Minibinder design against an archaeal PUA-like domain protein

The site poses a problem of mixed chemistry: nonpolar side chains that favor burial lie among amides and charged groups that need water or a polar partner. It spans helices, strands and loops of the target, an archaeal rRNA small subunit methyltransferase F RNA-binding PUA-like domain-containing protein. Every structure and outcome here is predicted, and none is measured.

Target sequence: MLASLNLEKKTQILDYCKERFDISKKIFDDYNWYLGSKNRIFIGPDKIERINPESIGICVFRLNKTPKPTTNFLQLFGNQIYKNVIELNKKQTTDYCNGLNLEPETDVKPGFVIVKYKKITLGCGHWNGNLLKNQIPKSRFCKINYL

Starting binder: MSEREREAARRISGAFRKLKSDDPVLDLLLAQAKFAFFMVMRSGSFSSSDLRRMRRQLEDALEYLEEEGDEESREMIPIVKEMLSLLDEIEKEQ

Predicted complex (target, then binder):
Amino acid sequence: MLASLNLEKKTQILDYCKERFDISKKIFDDYNWYLGSKNRIFIGPDKIERINPESIGICVFRLNKTPKPTTNFLQLFGNQIYKNVIELNKKQTTDYCNGLNLEPETDVKPGFVIVKYKKITLGCGHWNGNLLKNQIPKSRFCKINYL
Amino acid sequence: MSEREREAARRISGAFRKLKSDDPVLDLLLAQAKFAFFMVMRSGSFSSSDLRRMRRQLEDALEYLEEEGDEESREMIPIVKEMLSLLDEIEKEQ
């Protein structure tokens, strides 16, 4: 069940993206925005005209007090993010892709972060200054069913 | 979805079924590519943003496979390249 996202919430998300990740608001001009259940924020392609909940768009944020980016958001925009990125070495990357939390040495400010190995975006994390909590959804560690 | 797009989608599905790995990094990269493809199948069309996401994820997987260079990785490289070629074909049709 998706409803059009109101302007206040859309503005909150765009401001967060600019402030946290230095992403221009114009990057999002080609998407329609929707609010789903459990504070999930969806974007959809221009071609989807029929309302068919959960099948119309892709979840890019979960919105509580702060927008929490999803793996889908990173798939679309992660290669354009250089602010608040934590880069991992090979061992750390293997551990992270196994779902583990890490304790990297970094100057990144606390909050949600983009976790990368070289140019490869691995997923979202939450950095508290001492611990990088793995925010990759558990579903990404299981096989994806197509049908 | 055009008939050409449906055929490409069928070949991409087949290619994903051939890609199996015990490497958690590759497994994650492939899972993310599969998810992007799942969204195409749900929507019934290859939007430009879907093609962009799928291409980026497959290119990341290919780069990773080429860097690893072991026998298992070398066996998967042609499969990933086939998927990228299928995306190129779809993009040219649009």

The 94-residue starting binder meets the target mainly through its second and third helices. Each candidate is built from, and compared with, the best design so far, called the current lead. Swaps always name binder positions.

Candidate 1. Y64V replaces a helix 3 tyrosine that rests against target Tyr117 and Ile120. The candidate is predicted to bind much more weakly. No reliable pose emerges, so new contacts cannot be read, but a short, branched valine probably cannot cover the surface that the ring does.

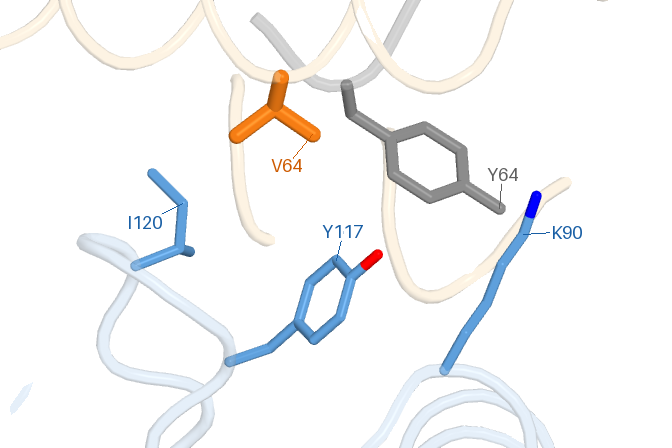
Y64V beside target Lys90, Tyr117 and Ile120, with the old side chain gray, the new one orange and target residues blue. Throughout, dashed lines are the polar contacts of just the one model drawn; the text counts only contacts that most of the models share.

Candidate 2. P24D and F38Y both fall in helix 2, where the proline touches target Cys97 and Asn98 and the phenylalanine meets target Tyr146. The pair comes out far behind in the prediction, with no dependable placement. Burying a charge at position 24 may be costly, though either swap could be responsible.

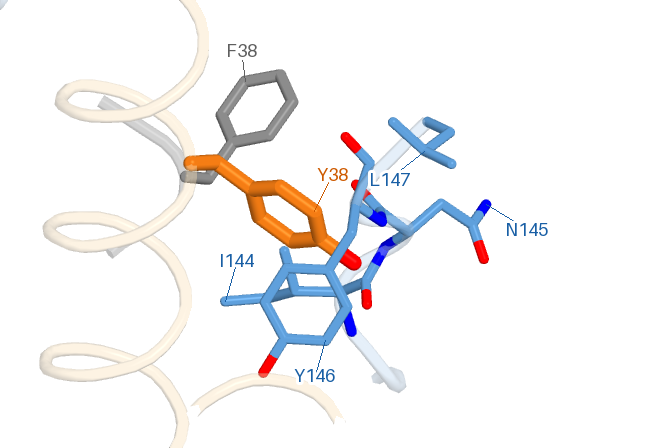
F38Y, overlaid on the earlier pose, near target Ile144, Asn145, Tyr146 and Leu147.

Candidate 3. V25I enlarges a helix 2 valine touching target Thr93 and Cys97, while S43K replaces a serine in the same helix that has no steady partner. This is a far better predicted binder and becomes the current lead. Binder Ile25 additionally reaches target Lys90 and Thr94, whereas binder Lys43 makes no lasting contact. Binder Gln32 and Arg53 gain hydrogen bonds to the target's Leu122 backbone and Asn72, respectively. Fuller packing by isoleucine is a plausible cause, although the swaps are not separated.

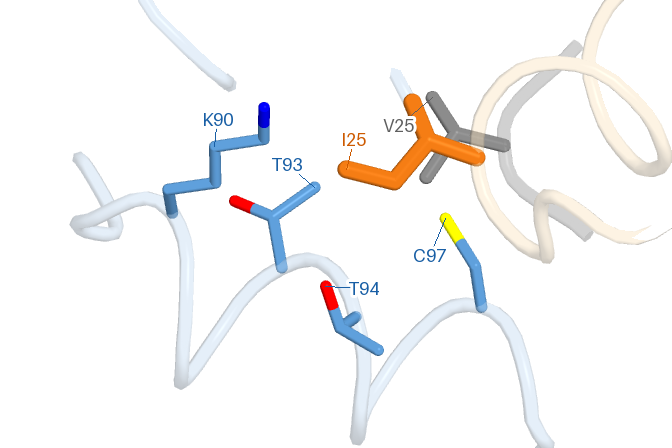
V25I beside target Lys90, Thr93, Thr94 and Cys97.

Candidate 4. S13D changes a helix 1 serine hydrogen-bonded to the backbone of target Leu147, and P24G removes the ring lying against target Thr94, Cys97 and Asn98. Together they are expected to hurt badly. The pose becomes uncertain. Glycine may sacrifice packing and rigidity, or aspartate may be repelled by the target's terminal carboxylate.

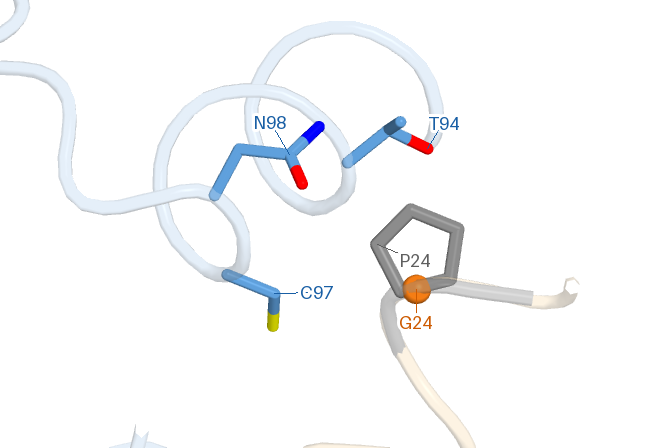
P24G, overlaid on the earlier pose, near target Thr94, Cys97 and Asn98.

Candidate 5. S47D alters a loop serine with no regular target contact, and Y64F takes the hydroxyl off the ring touching target Tyr117 and Ile120. The swaps are predicted to destabilize the complex greatly. Binder Asp47 only grazes target Ile56, binder Phe64 scarcely reaches target Ile120, and binder Ile25 loses target Thr94. The hydroxyl may help seat the ring, but the new loop charge could also be at fault.

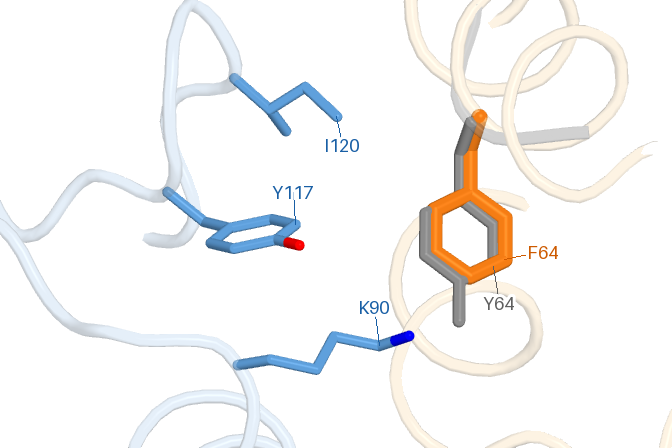
Y64F with target Lys90, Tyr117 and Ile120.

Candidate 6. In helix 2, I25L reshapes the side chain against target Lys90, Thr93, Thr94 and Cys97, while F37H replaces a ring with no steady target partner. Predicted binding is much weaker, and the binder cannot be placed reliably. Leucine's branching may fit poorly, or histidine may disturb the binder's own packing.

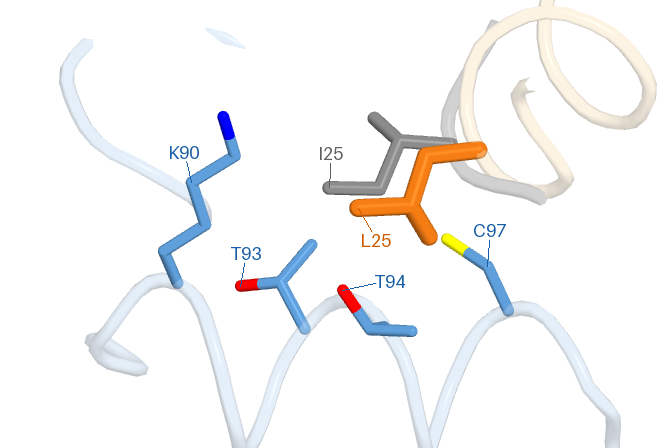
I25L, overlaid on the earlier pose, with target Lys90, Thr93, Thr94 and Cys97.

Candidate 7. R56N shortens a helix 3 arginine that leans on target Asn79. The candidate is predicted to bind more tightly, and the swap is kept. Binder Asn56 hydrogen-bonds to the backbone of target Gln75, and binder Arg52 to that of target Leu76, although binder Phe38 leaves target Tyr146. A compact amide seems well sized for reaching this nearby backbone.

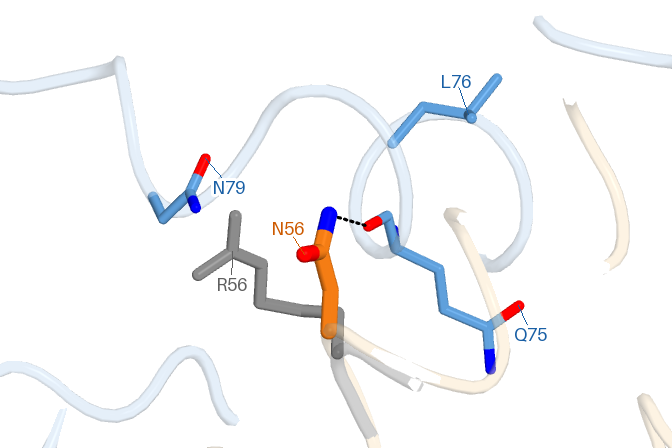
R56N near target Gln75, Leu76 and Asn79.

Candidate 8. Q32E puts a charge where a helix 2 glutamine touches target Thr71 and Arg140 and bonds through its backbone to target Gln75. E63Y replaces a helix 3 glutamate that just brushes target Lys119 and Ile120. The result is a poorer predicted binder. Yet binder Glu32 forms a salt bridge with target Arg140, and binder Tyr63 covers target Lys118, Lys119 and Ile120. These gains may not repay the contacts lost at position 32 and the cost of stripping water from a carboxylate.

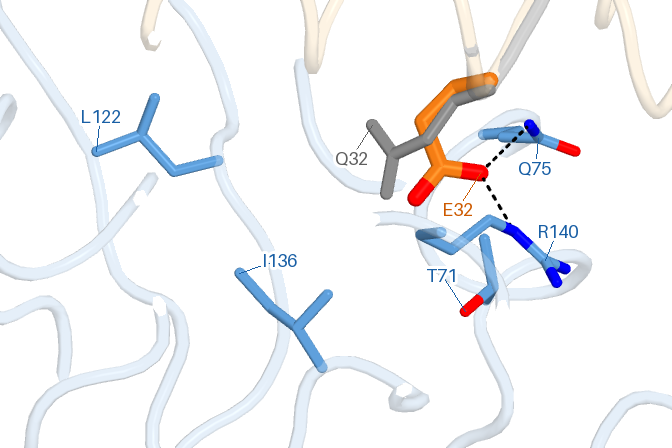
Q32E among target Thr71, Gln75, Leu122, Ile136 and Arg140.

Candidate 9. F35Y adds a hydroxyl to a helix 2 ring lying on target Arg140. D60W replaces a helix 3 aspartate that touches target Ile120 and bonds to the backbone of target Thr121. The pair comes out ahead in the prediction and joins the current lead. Binder Tyr35 meets target Arg140 and Tyr146, while binder Trp60 spreads over target Gln75, Asn79, Ile120 and Thr121, hydrogen-bonding to that asparagine. Indole's broad face and donor group plausibly suit this mixed patch, though either swap may contribute.

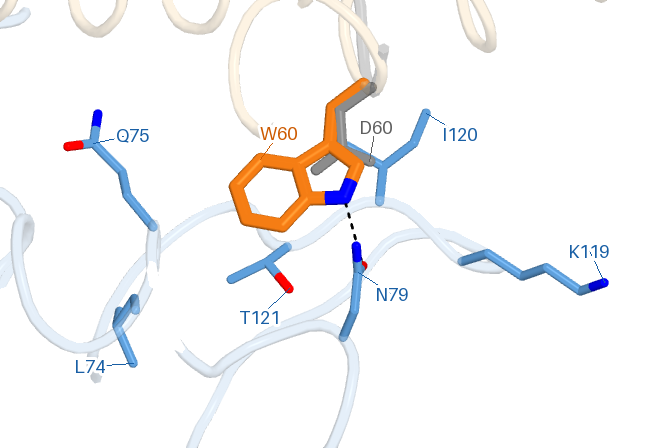
D60W among target Gln75, Asn79, Ile120 and Thr121.

Candidate 10. In helix 3, N56Y replaces the amide bonded to the backbone of target Gln75, and Y64Q removes the ring against target Lys90, Tyr117 and Ile120. The prediction puts this candidate far behind, without a trustworthy pose. Crowding at position 56 and lost aromatic packing at 64 are both possible reasons.

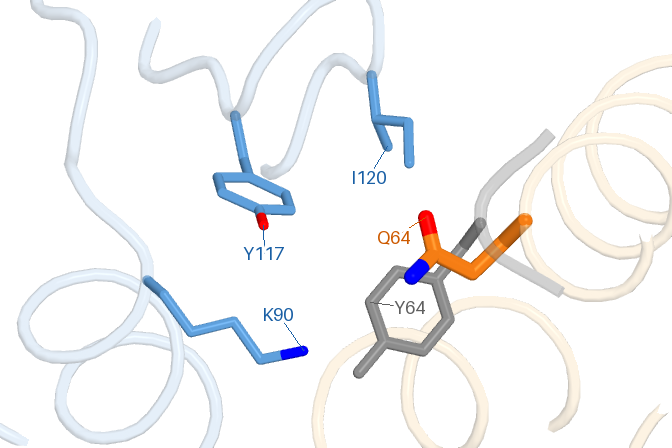
Y64Q beside target Lys90, Tyr117 and Ile120.

Candidate 11. I25T brings a hydroxyl to the helix 2 contact with target Lys90, Thr93, Thr94 and Cys97, and L29F enlarges a nearby leucine touching target Ile120. These swaps are expected to hurt severely. No clear binding arrangement results. Threonine may offer too little nonpolar surface, or phenylalanine too much bulk.

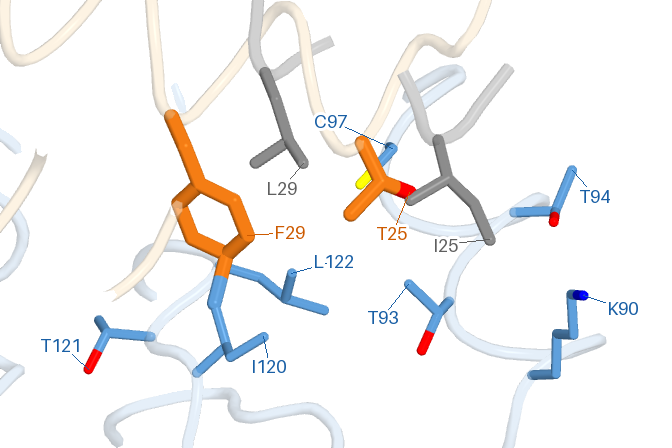
I25T and L29F with target Lys90, Thr93, Thr94, Cys97 and Ile120.

Candidate 12. L30M changes a helix 2 leucine without a steady target contact. R53Y replaces a helix 3 arginine that lies along target Ile58, Asn72, Gln75 and Leu76, hydrogen-bonding to both amides. Predicted binding is about the same, so the current lead stays. Binder Tyr53 keeps those neighbors and bonds to target Asn72 and Arg140. Binder Tyr35 trades its contact with target Tyr146 for a bond to target Asn72. Gains and losses may roughly cancel.

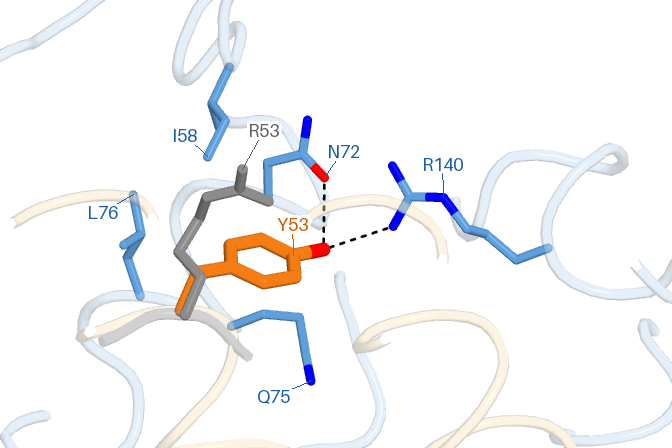
R53Y among target Ile58, Asn72, Gln75, Leu76 and Arg140.

Candidate 13. Q32N shortens the glutamine that now touches target Arg140 and bonds to the backbone of target Leu122. R53I removes the arginine bonded to target Asn72 and Gln75. The candidate comes out roughly level in the prediction and is not adopted. Binder Ile53 preserves the packing without the hydrogen bonds. A new bond from binder Asn32 to target Arg140 may compensate.

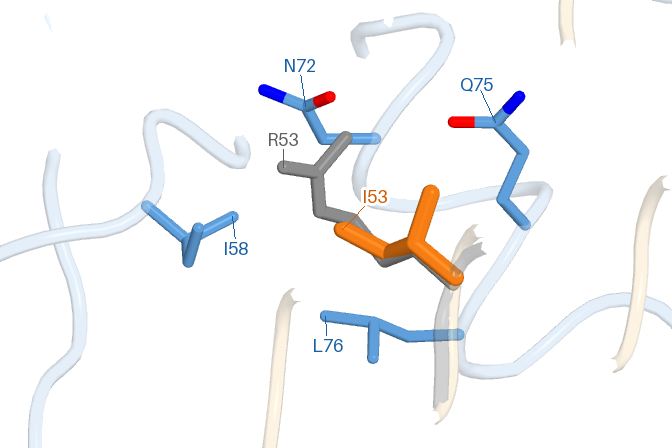
R53I with target Ile58, Asn72, Gln75 and Leu76.

Candidate 14. L28F enlarges a helix 2 leucine set against target Cys97, Ile136 and Phe141, while R53K changes the charged group bonded to target Asn72 and Gln75. The pair is predicted to destabilize the complex. Binder Lys53 retains only the bond to target Asn72. Binder Phe28 adds target Leu122, but binder Pro24, Ile25 and Gln32 all lose contacts, suggesting that the ring may displace its neighbors.

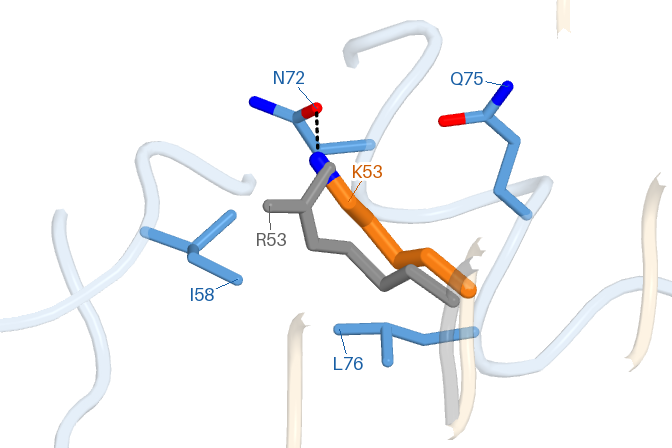
R53K beside target Ile58, Asn72, Gln75 and Leu76.

Candidate 15. A31I enlarges a helix 2 alanine in glancing contact with target Arg140 and Tyr146. Y64M puts a flexible chain in place of the ring on target Lys90, Tyr117 and Ile120. This is a much poorer predicted binder, with no settled pose. Loss of the tyrosine is again suspect, though isoleucine could also crowd the interface.

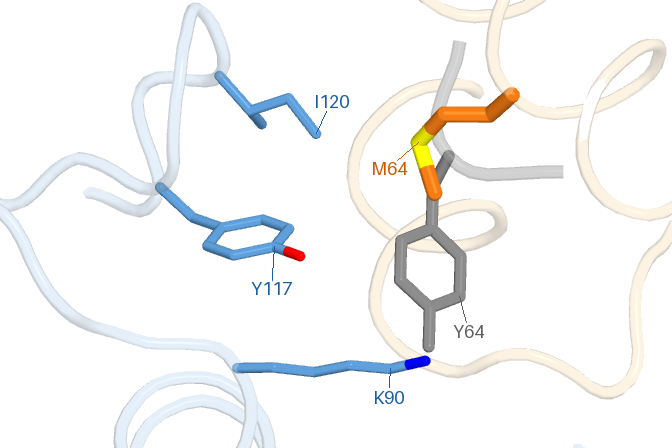
Y64M near target Lys90, Tyr117 and Ile120.

Candidate 16. In helix 3, R52N shortens an arginine touching target Leu76, and W60F shrinks the ring covering target Gln75, Asn79, Ile120 and Thr121. The candidate is predicted to bind more weakly. Binder Asn52 hardly reaches target Leu76, and binder Phe60 loses both target Gln75 and the hydrogen bond to target Asn79. Reduced coverage at either position could explain the decline.

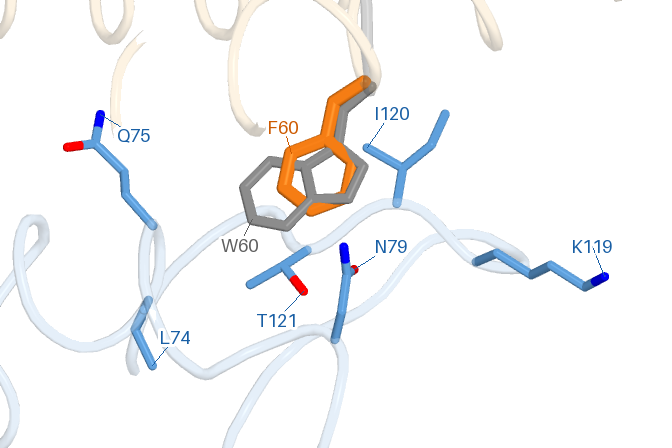
W60F among target Gln75, Asn79, Ile120 and Thr121.

Candidate 17. R53L replaces the arginine lying along target Ile58, Asn72, Gln75 and Leu76. The swap is expected to hurt. Leucine keeps those neighbors but cannot hydrogen-bond to the amides, and binder Tyr35 loses target Tyr146. The missing bonds may matter, yet isoleucine also lacks them and holds level alongside Q32N, so they are not a complete explanation.

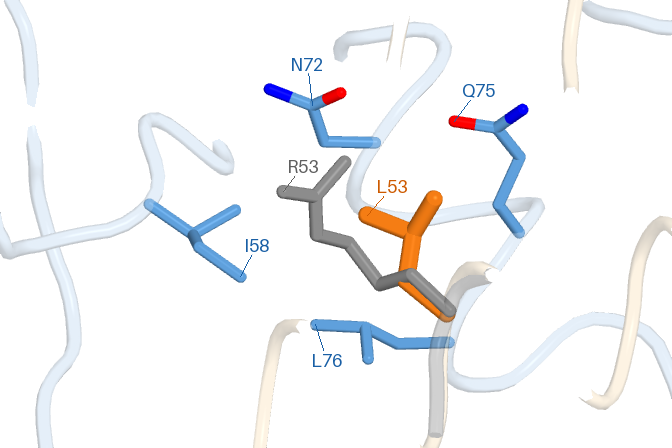
R53L with target Ile58, Asn72, Gln75 and Leu76.

The best design overall is candidate 9, which carries V25I, F35Y, S43K, R56N and D60W. It is a far better predicted binder than the start, with a confidently modelled interface.

Final binder: MSEREREAARRISGAFRKLKSDDPILDLLLAQAKYAFFMVMRKGSFSSSDLRRMRNQLEWALEYLEEEGDEESREMIPIVKEMLSLLDEIEKEQ

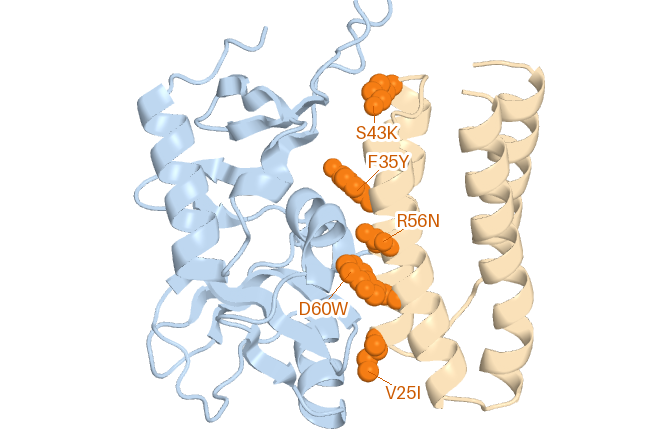
The final complex, with the target pale blue, the binder pale orange and side chains that differ from the start as orange spheres.

On binder helix 2, the predictions favor closely fitted nonpolar side chains: Pro24 and Ile25 against the target helix running from Lys90 to Asn98, with leucines at binder positions 28 and 29. Candidates that move away from these residues all fall behind, though always with a second swap present. Further along, the favored designs have a neutral amide at 32 and tyrosine at 35, both near target Arg140.

On helix 3, the predictions favor side chains that combine packing with hydrogen bonding: asparagine at 56 for the backbone of target Gln75, tryptophan at 60 across target Asn79 and Ile120, and arginine at 53 for target Asn72 and Gln75. Tyrosine or isoleucine is tolerated at 53 in the pairings tried. The clearest thing to avoid is replacing binder Tyr64, which covers target Tyr117 and Ile120, since every candidate lacking it falls far behind. Added bulk or a new salt bridge also deserves caution, as neither guarantees tighter predicted binding when existing contacts are lost.